Building a nanobody interface on the mixed strand surface of the copper chaperone CopZ

The target is CopZ, a small copper chaperone from Micrococcales, and the binder is a nanobody (VHH). The chemical problem is a mixed surface. Small greasy side chains sit on the target's strands right beside acids, a lysine and an arginine, so a binder has to bury hydrophobic groups without stranding the charges around them. The structures and rankings discussed here all come from computer modelling; nothing was measured at the bench.

Target, CopZ: MTTVTTLNVTGMTCGHCASAVTSELKALDDVQDVSVELHAGGTSRVAVVSKLPLTEAPLRDAVDEAGYAVESVEVLENAVAAESSAQAPARQATHTLPIVEK
Binder, starting nanobody: QVQLVESGGGLVQPGGRLRLSCAASGFTSPILVMQWYRQSPGTERELVAAIFSSSGKIDYGDSVKGRFTISRDNAKTTVYLEMNSLKPEDTATYYCSAITLYGNYWGRGTQVTVSS

Co-folded model of the target and the binder:
């Protein structure tokens, strides 16, 4: 089952910032893909895709190594992904769970 | 309006071929993963294939590896499943799935039946 961990990252201003963060995160074991929604001057969203749940500390360390700070972490729960719904996936997205610190 | 629309299912003989399509529309956030799952009555949904949007990495379920191929169009809004060497055990409802930062989205499914 595919898991997405979203990192809310401050300090990113350009594509080079996004590339640096992506490179550090992809170097971690268990990371399948990384996608960055860049919001220069604000908080950017970094999606880390994996087959297994990830622990928060290595993710924060990777972003720190790239030179930026993780403001918060959000995890898309497997229980939400396990429910089959053709009609209301957005309902699951609006039921955002608290950030889980390890 | 977020929509995933599967098409291309049908009845086919063993050893036959089918191509499934899944058209994604209405997404306001980037799709991170597009996937095919299948389910037969009385069983759990089984991963068939996944394609990861940023890396282009592809993953296949063990039972279909070497027979099925996942691909996507240049716009990355339509994903395909080429099914070759079909067997009766491939009979199932095939579901398209897309994952974003905000949730896991599913289509209604398309039926594939492999029978003489």
């Amino acid at each position: 089952m595919t898991t997405v961990t979203t990192l809310n990252v401050t300090g990113m201003t350009c594509g080079h910032c996004a590339s640096a963060v992506t490179s550090e995160l992809k170097a971690l074991d268990d990371v399948q893909d990384v996608s960055v929604e860049l919001h220069a001057g604000g908080t950017s969203r970094v999606a880390v895709v994996s087959k297994l749940p990830l622990t928060e500390a290595p993710l924060r360390d990777a972003v720190d190594e790239a030179g930026y700070a993780v403001e918060s972490v959000e995890v898309l729960e497997n229980a939400v992904a396990a429910e089959s719904s053709a009609q209301a996936p957005a309902r699951q997205a609006t039921h955002t769970l608290p950030i889980v610190e390890k | 309006q977020v929509q995933l629309v599967e098409s291309g299912g049908g009845l086919v003989q063993p050893g036959g071929r089918l191509r499934l399509s899944c058209a994604a529309s209405g997404f306001t956030s980037p799709i991170l993963v597009m996937q095919w799952y299948r389910q037969s009555p009385g069983t759990e949904r089984e991963l068939v294939a996944a394609i990861f949007s940023s890396s282009g990495k592809i993953d296949y379920g063990d039972s279909v590896k070497g027979r099925f191929t996942i691909s996507r169009d240049n716009a990355k809004t339509t994903v395909y499943l080429e099914m070759n060497s079909l067997k009766p055990e491939d009979t199932a409802t095939y579901y398209c799935s897309a994952i974003t930062l905000y949730g896991n989205y599913w289509g209604r499914g398309t039926q594939v039946t492999v029978s003489s």

Residues are numbered sequentially along each chain, not by an antibody scheme. In the starting design, the binder's L32 (CDR1) packed against the target's V4 and A47, and its L101 (CDR3) lay over the target's T6, E37, R45 and A47. In CDR2, S54 and S55 hydrogen-bonded to the target's D33, while D59 formed a salt bridge with the target's K51. This design was the first incumbent.

1. S29L/L101Y changed one residue in CDR1 and one in CDR3. The design ranked level with the incumbent, which stayed in place. S29 had only grazed the target's E37, whereas L101 was a central hydrophobic contact. The model did not settle on a reliable pose for the variant, so its contacts can't explain the result.

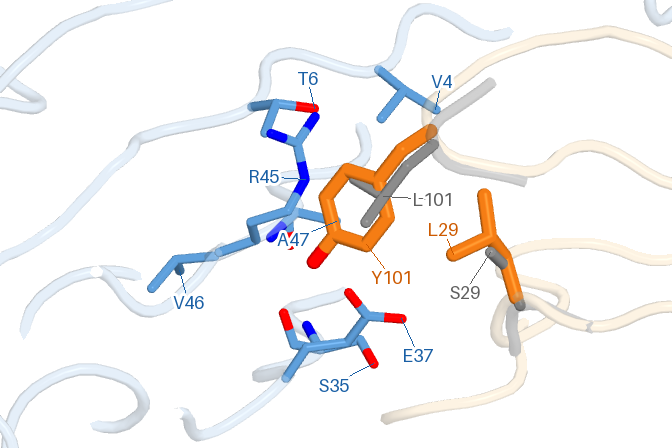
Close-up of S29L/L101Y laid onto the earlier design's pose, near the target's T6, E37, R45 and A47, with the old side chains gray, the new ones orange and the target's residues blue. Throughout, dashed lines are the polar contacts of just the one model drawn; the text counts only contacts that most of the models share.

2. P30Y/N104G paired a CDR1 mutation with one in CDR3. This design ranked better and became the incumbent. P30 had hardly met the target's E37; Y30 lay against the target's S35. N104 had made only a marginal contact with the target's Q92, while G104 formed a backbone-to-backbone hydrogen bond with the target's A79. The pose also shifted, bringing the binder's I99 onto the target's A79 and V80, and W106 onto V80. Glycine's lack of a side chain may have helped the backbones meet, but the two mutations weren't separated.

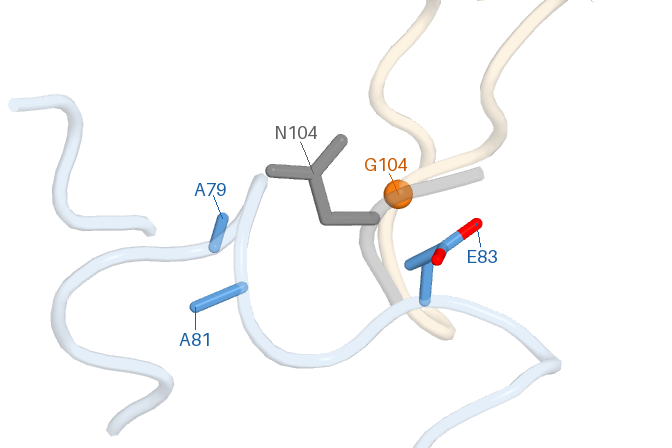
Close-up of N104G, near the target's A79, A81 and E83.

3. I99F/L101F put two aromatic rings into CDR3. The design ranked far better than the incumbent and replaced it. I99 had packed on the target's T2, A79 and V80; F99 packed on V4, L76 and N78 instead. F101 kept L101's contacts with the target's R45 and A47, gave up T6, and added S35, V36 and E37. The binder's Q35 and Y37 also gained contacts at the target's T2 and M1, although L32 lost its packing on V4. The larger aromatic surfaces probably buried more of the greasy patch, but the pose moved and the credit can't be divided between them.

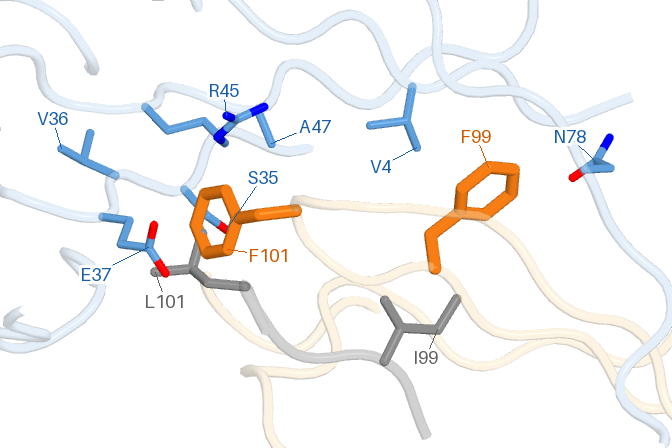
Close-up of I99F/L101F, near the target's V4, V36, E37, R45, A47 and N78.

4. T100D/G103M made two more CDR3 mutations. The design was predicted to strengthen binding and took over as incumbent. Residue 100 brushed the target's L76 both before and after, so its contacts give D100 no clear role. G103 had also only brushed L76, whereas M103 packed on the target's E77 and A79, plausibly because it supplied a flexible, greasy side chain where there had been none. The binder's N-terminal end came into play too: Q1 and Q3 packed on the target's A82, and V2 formed a backbone-to-backbone hydrogen bond with it.

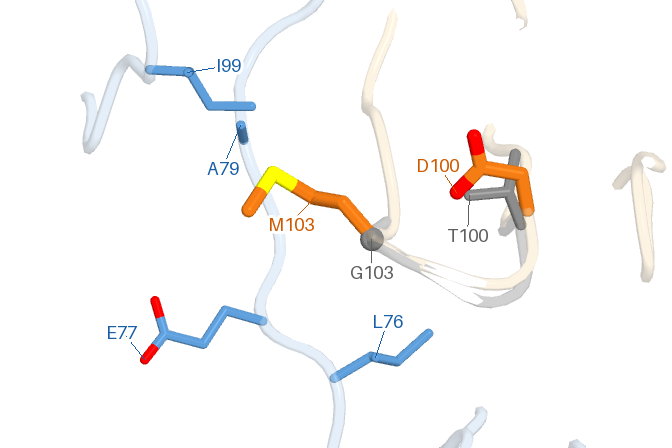
Close-up of T100D/G103M, with the old binder laid onto the new pose, near the target's L76, E77, A79 and I99.

5. Y30S/S54A trimmed one side chain in CDR1 and one in CDR2. It made no real difference to the ranking, and the incumbent was kept. S30 lost Y30's packing on the target's S35. A54 lost the side-chain hydrogen bond to that same S35 but kept its backbone hydrogen bond to the target's D33. The likely reading is that neither lost contact counted for much, though offsetting effects can't be excluded.

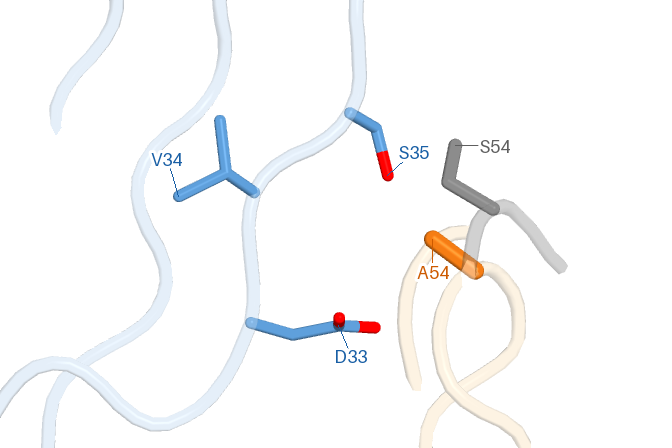
Close-up of S54A, near the target's D33, V34 and S35.

6. F99I/G104P altered two CDR3 positions. It ranked far worse, so the incumbent stood. I99 still packed on the target's V4, swapping L76 for T2 and N78. P104 packed on the target's L76 and A82 but lost G104's backbone hydrogen bonds to E77 and A79. That loss fits proline's lack of a backbone N-H. The pose shifted and the N-terminal contacts with A82 vanished, so the damage can't be pinned on one mutation.

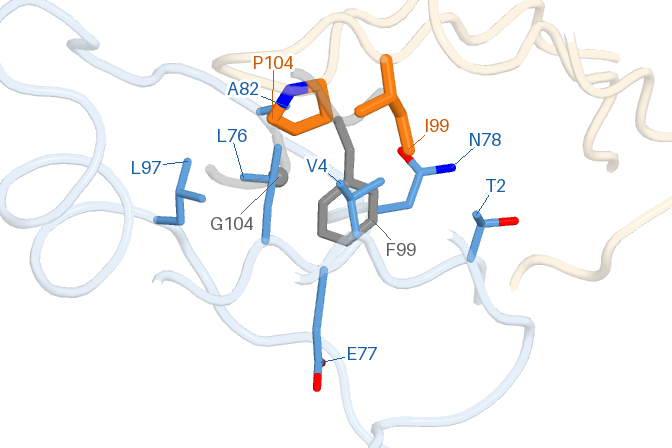
Close-up of F99I/G104P, near the target's V4, L76, E77, N78 and A82.

7. S54R/G104Q combined a CDR2 mutation with one in CDR3. Binding was predicted to weaken by a large margin, and the incumbent remained. R54 kept the backbone hydrogen bond to the target's D33 but lost the side-chain one to S35. Q104 hydrogen-bonded to the target's N78 in place of G104's backbone bonds to E77 and A79. The N-terminal contacts with A82 were lost as the pose moved. One new polar contact apparently did not make up for these losses.

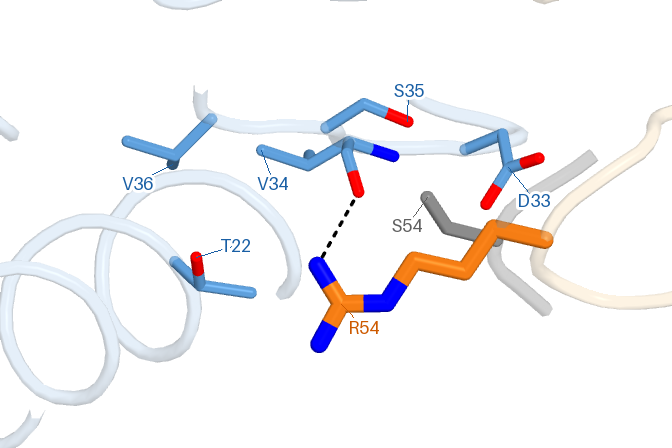
Close-up of S54R, near the target's D33, V34, S35 and V36.

8. F52W/K57R enlarged two CDR2 side chains. The design ranked far worse, leaving the incumbent unchanged. W52 touched the same target residues as F52 had: Q32, D33 and V49. R57 even gained a hydrogen bond to the target's Q32, which K57 had scarcely reached. Meanwhile the side-chain hydrogen bonds from S54 to S35 and from S55 to D33 disappeared. The bulkier tryptophan may have disturbed its neighbours, but the contacts don't fully account for so large a drop.

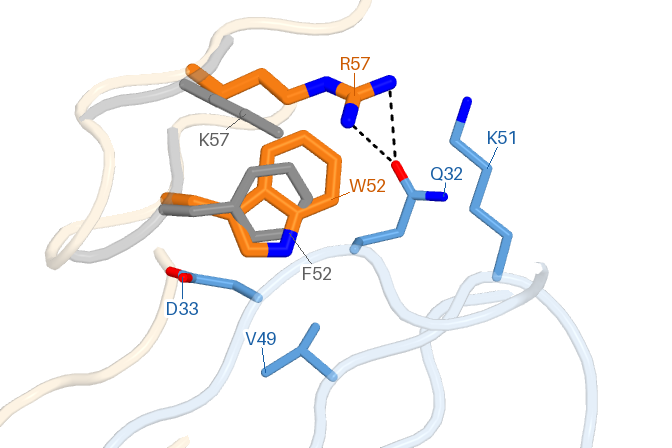
Close-up of F52W/K57R, near the target's Q32, D33, V49 and K51.

9. L32F/G104S mutated CDR1 and CDR3 together. It ranked far worse, and the incumbent carried on. F32 touched more of the target than L32 had, reaching V4, S35 and V49 as well as A47. S104, however, packed on the target's N78 and lost the backbone hydrogen bonds to E77 and A79. The pose shifted and the N-terminal contacts with A82 went. Extra aromatic contact at 32 evidently didn't offset the rest.

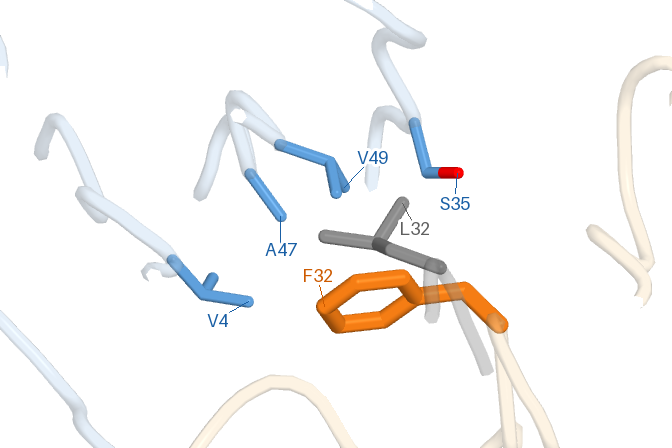
Close-up of L32F, near the target's V4, S35, A47 and V49.

10. F101S/Y102M replaced two neighbouring aromatics in CDR3. The design ranked worse than the incumbent, which was retained. S101 kept the backbone hydrogen bond to the target's R45 but lost all of F101's packing on S35, V36, E37, R45 and A47. M102 gave up Y102's hydrogen bond to the target's E37 and its packing on R45. Serine is small and polar, so it probably couldn't fill the greasy contact, while methionine has no hydroxyl to offer E37.

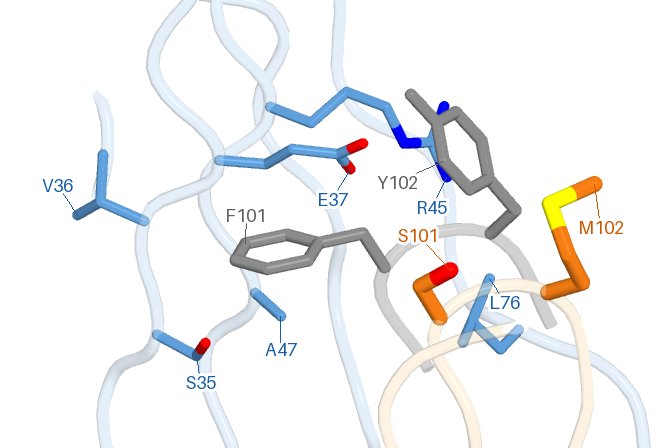
Close-up of F101S/Y102M, near the target's S35, V36, E37, R45, A47 and L76.

11. S53H/G104L joined a CDR2 mutation to one in CDR3. It ranked far worse; the incumbent held. Residue 53 stayed at the margin of the target's D33 whether serine or histidine. L104 packed on the target's N78 and A79 but lost G104's backbone hydrogen bonds, and the N-terminal contacts with A82 disappeared in a shifted pose. Since H53 changed so little contact, suspicion falls on L104, but this pair doesn't prove it.

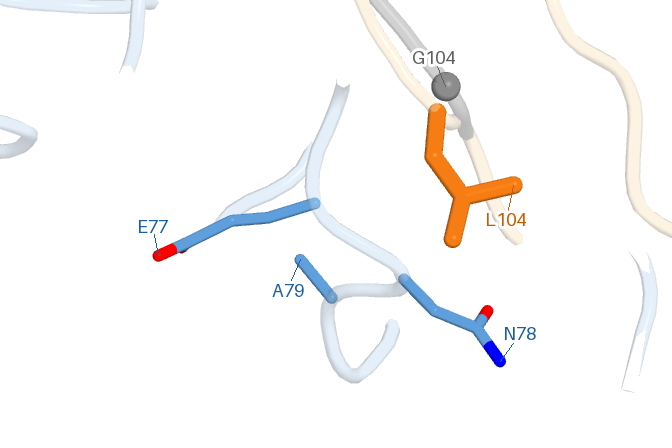
Close-up of G104L, with the old binder laid onto the new pose, near the target's E77, N78 and A79.

12. S53Y/S54L placed two larger side chains in CDR2. The design ranked worse, and the incumbent was not displaced. Y53 found no stable partner on the target. L54 merely skirted the target's V34 and S35, losing both the backbone hydrogen bond to D33 and the side-chain one to S35. S55's backbone hydrogen bond to D33 went as well. Leucine can't replace serine's side-chain hydrogen bond, and the loop appears to have lost its hold on the acid.

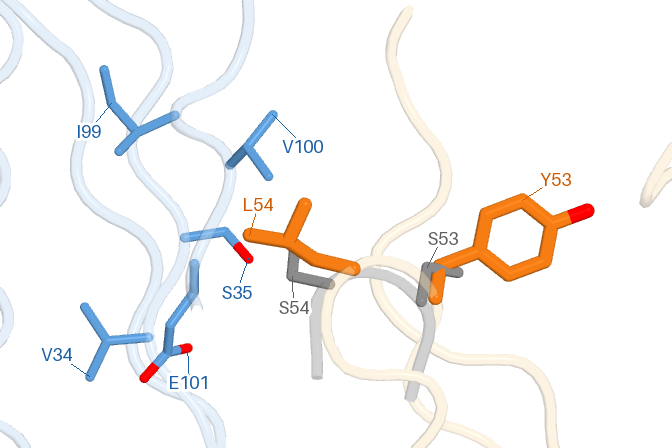
Close-up of S53Y/S54L, with the old binder laid onto the new pose, near the target's V34, S35, I99, V100 and E101.

13. S29L/F101L touched CDR1 and CDR3. Binding was predicted to weaken greatly, so the incumbent stayed. L29 made no lasting contact. L101 packed only on the target's E37, where F101 had covered S35, V36, E37, R45 and A47 and made a backbone hydrogen bond to R45. The N-terminal contacts with A82 were also lost. Leucine's smaller, non-aromatic side chain probably covered too little here, though S29L was present too.

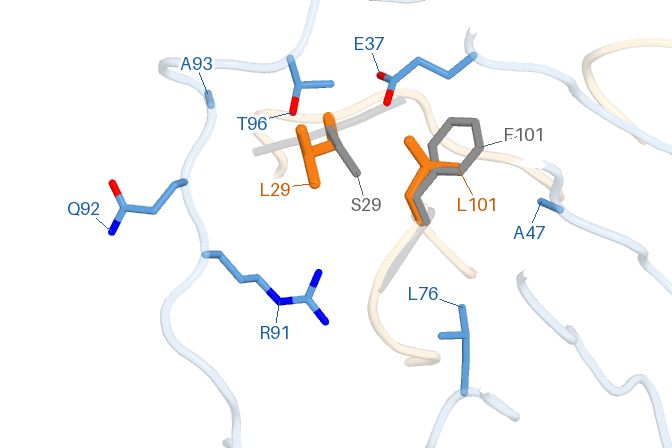
Close-up of S29L/F101L, with the old binder laid onto the new pose, near the target's E37, A47, L76 and R91.

14. L32Y/S54F introduced aromatics in CDR1 and CDR2. It ranked far worse and the incumbent was kept. Y32 packed on the target's S35, A47 and V49, a wider footprint than L32's. F54 packed on S35 but lost the backbone hydrogen bond to D33, and S55 lost its own backbone bond there. Phenylalanine's bulk may have pushed the loop away from D33; which mutation did more harm is unknown.

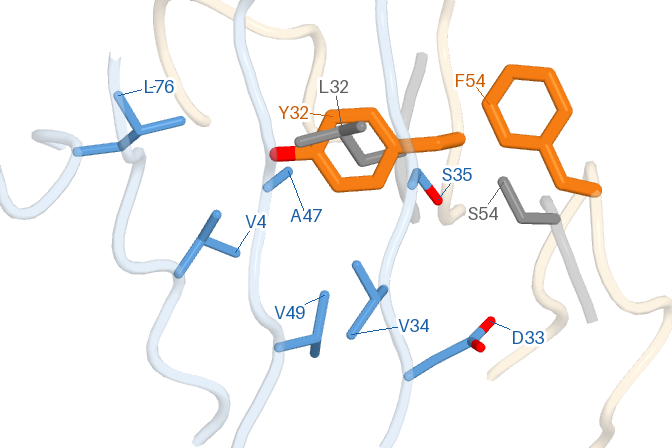
Close-up of L32Y/S54F, near the target's D33, V34, S35, A47 and V49.

15. F99N/G104Q made two CDR3 positions polar. The design ranked far worse, with no change of incumbent. N99 still met the target's V4 but lost L76. Q104 packed on the target's N78 and kept the backbone hydrogen bond to A79, losing the one to E77. The N-terminal contacts with A82 were gone. Polar asparagine is a poor match for greasy V4 and L76, which may be part of the answer.

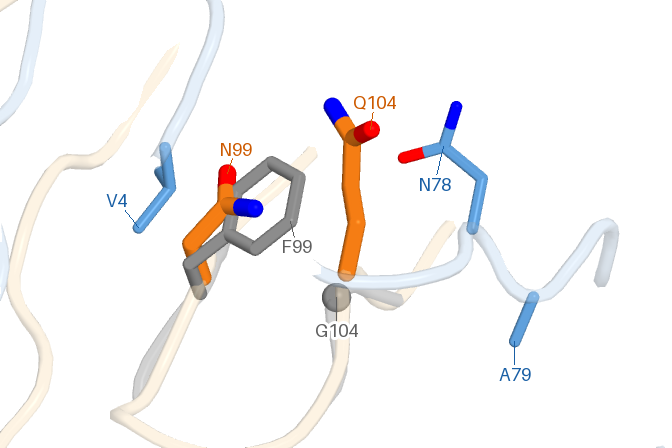
Close-up of F99N/G104Q, with the old binder laid onto the new pose, near the target's V4, N78 and A79.

16. F101V/Y105W shrank one CDR3 side chain and enlarged another. It ranked far worse, and the incumbent survived. V101 retained the backbone hydrogen bond to the target's R45 but none of F101's packing. W105 added A79 to Y105's contact with A81. The side-chain hydrogen bonds from S54 to S35 and from S55 to D33 were lost as well. Valine was probably too small to cover the patch F101 had filled.

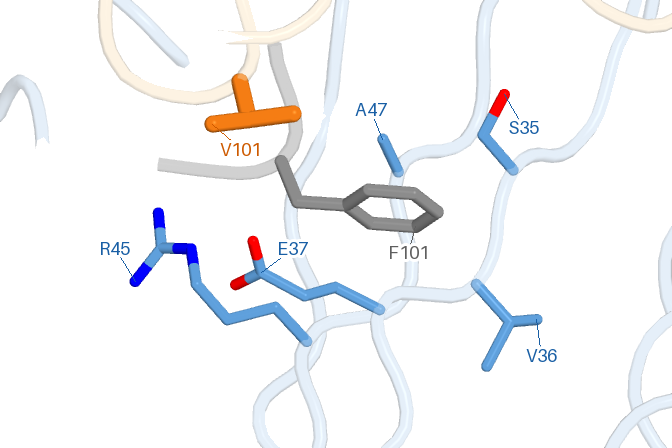
Close-up of F101V, near the target's S35, V36, E37, R45 and A47.

17. Y30F/S53G mutated CDR1 and CDR2. The ranking was essentially unchanged, and so was the incumbent. F30 packed on the target's S35 just as Y30 had, and G53 stayed as peripheral to D33 as S53. Phenylalanine keeps tyrosine's ring and lacks only the hydroxyl, which fits the flat result.

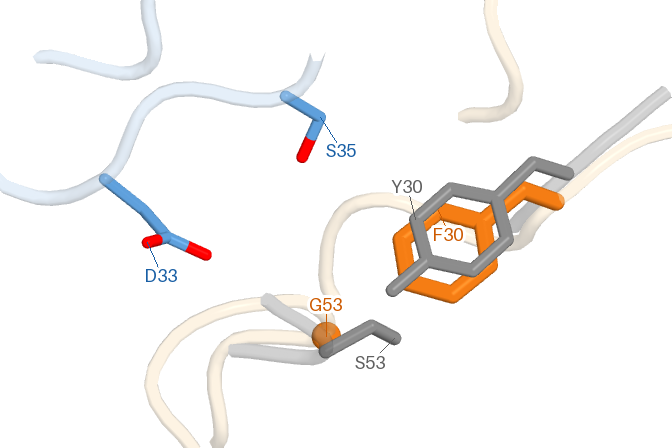
Close-up of Y30F/S53G, near the target's D33 and S35.

18. S53A/D100E were small changes in CDR2 and CDR3. Even so, the design ranked far worse, and the incumbent remained. A53 and E100 each made only fringe contacts, much like the residues they replaced. The pose shifted, the N-terminal contacts with A82 were lost, and F101 picked up the target's T6 and V46. Direct contacts at the mutated positions don't explain the size of the drop.

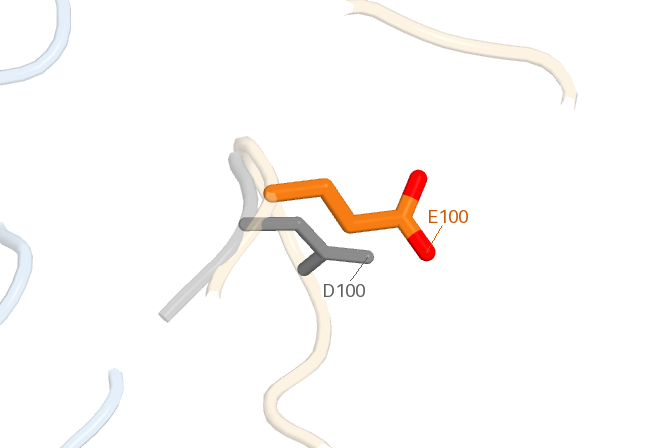
Close-up of D100E, with no target residue close enough to be drawn.

19. V33F/Y105F altered CDR1 and CDR3. It ranked worse than the incumbent, which was carried forward. F33 packed on the target's T2, V4 and V49, where V33 had barely met V49. F105 made looser contact with A81 than Y105 had, and the N-terminal contacts with A82 were lost. More hydrophobic contact at 33 did not rescue the design, and the pair leaves the cause open.

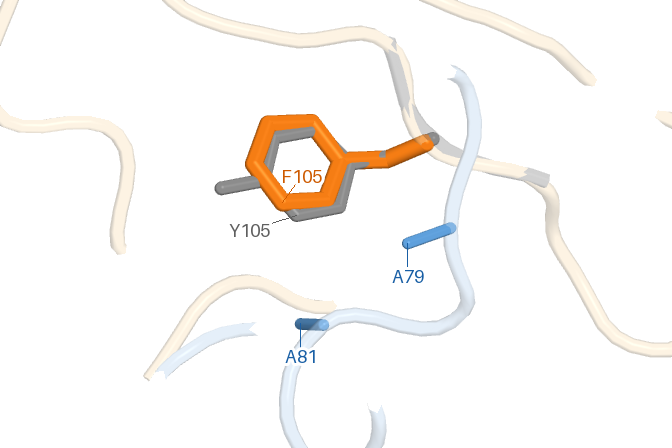
Close-up of Y105F, with the old binder laid onto the new pose, near the target's A79 and A81.

The best design overall was the one from design 4, carrying P30Y, I99F, T100D, L101F, G103M and N104G. It ranked far better than the start.

Final design: QVQLVESGGGLVQPGGRLRLSCAASGFTSYILVMQWYRQSPGTERELVAAIFSSSGKIDYGDSVKGRFTISRDNAKTTVYLEMNSLKPEDTATYYCSAFDFYMGYWGRGTQVTVSS

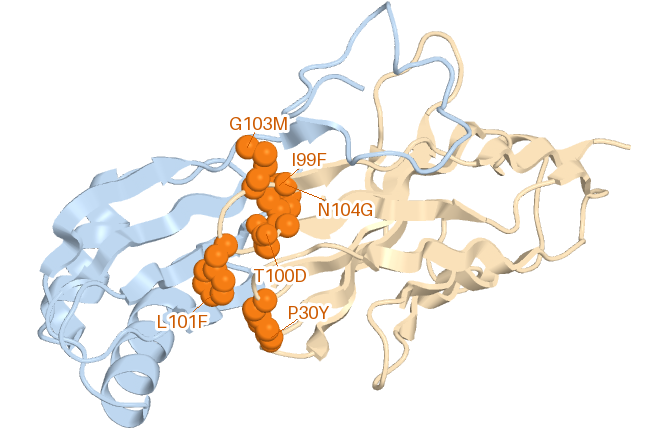
The whole final complex, with the target pale blue, the binder pale orange and the side chains that differ from the start shown as orange spheres.

What does this target want from a binder? The predictions favor an aromatic CDR3 core. F101 covers the target's S35 to E37, R45 and A47, and leucine, serine and valine there all ranked lower, each alongside another mutation. F99 suits V4 and L76 better than isoleucine or asparagine, with the same caveat.

At 104 they favor glycine, whose backbone pairs with the target's E77 and A79. Proline, glutamine, serine and leucine all came with large drops, in five designs with differing partners. That is a consistent pattern, but never an isolated test. M103 beside it offers a flexible hydrophobic side chain, and the N-terminal contacts with A82 seem worth preserving.

In CDR2, small residues look safest at 54, where the backbone reaches the target's D33: alanine was tolerated, while arginine, leucine and phenylalanine came with losses. F52 is better left alone than enlarged, as far as one paired test can show. Position 30 is forgiving, since serine and phenylalanine did as well as tyrosine.

The main thing to avoid is judging a mutation by added contact alone. Larger aromatics at 32 and 33 touched more of the target, yet those designs ranked lower. D100 also merits caution, because its benefit and the drop seen with glutamate both lack a contact-based explanation.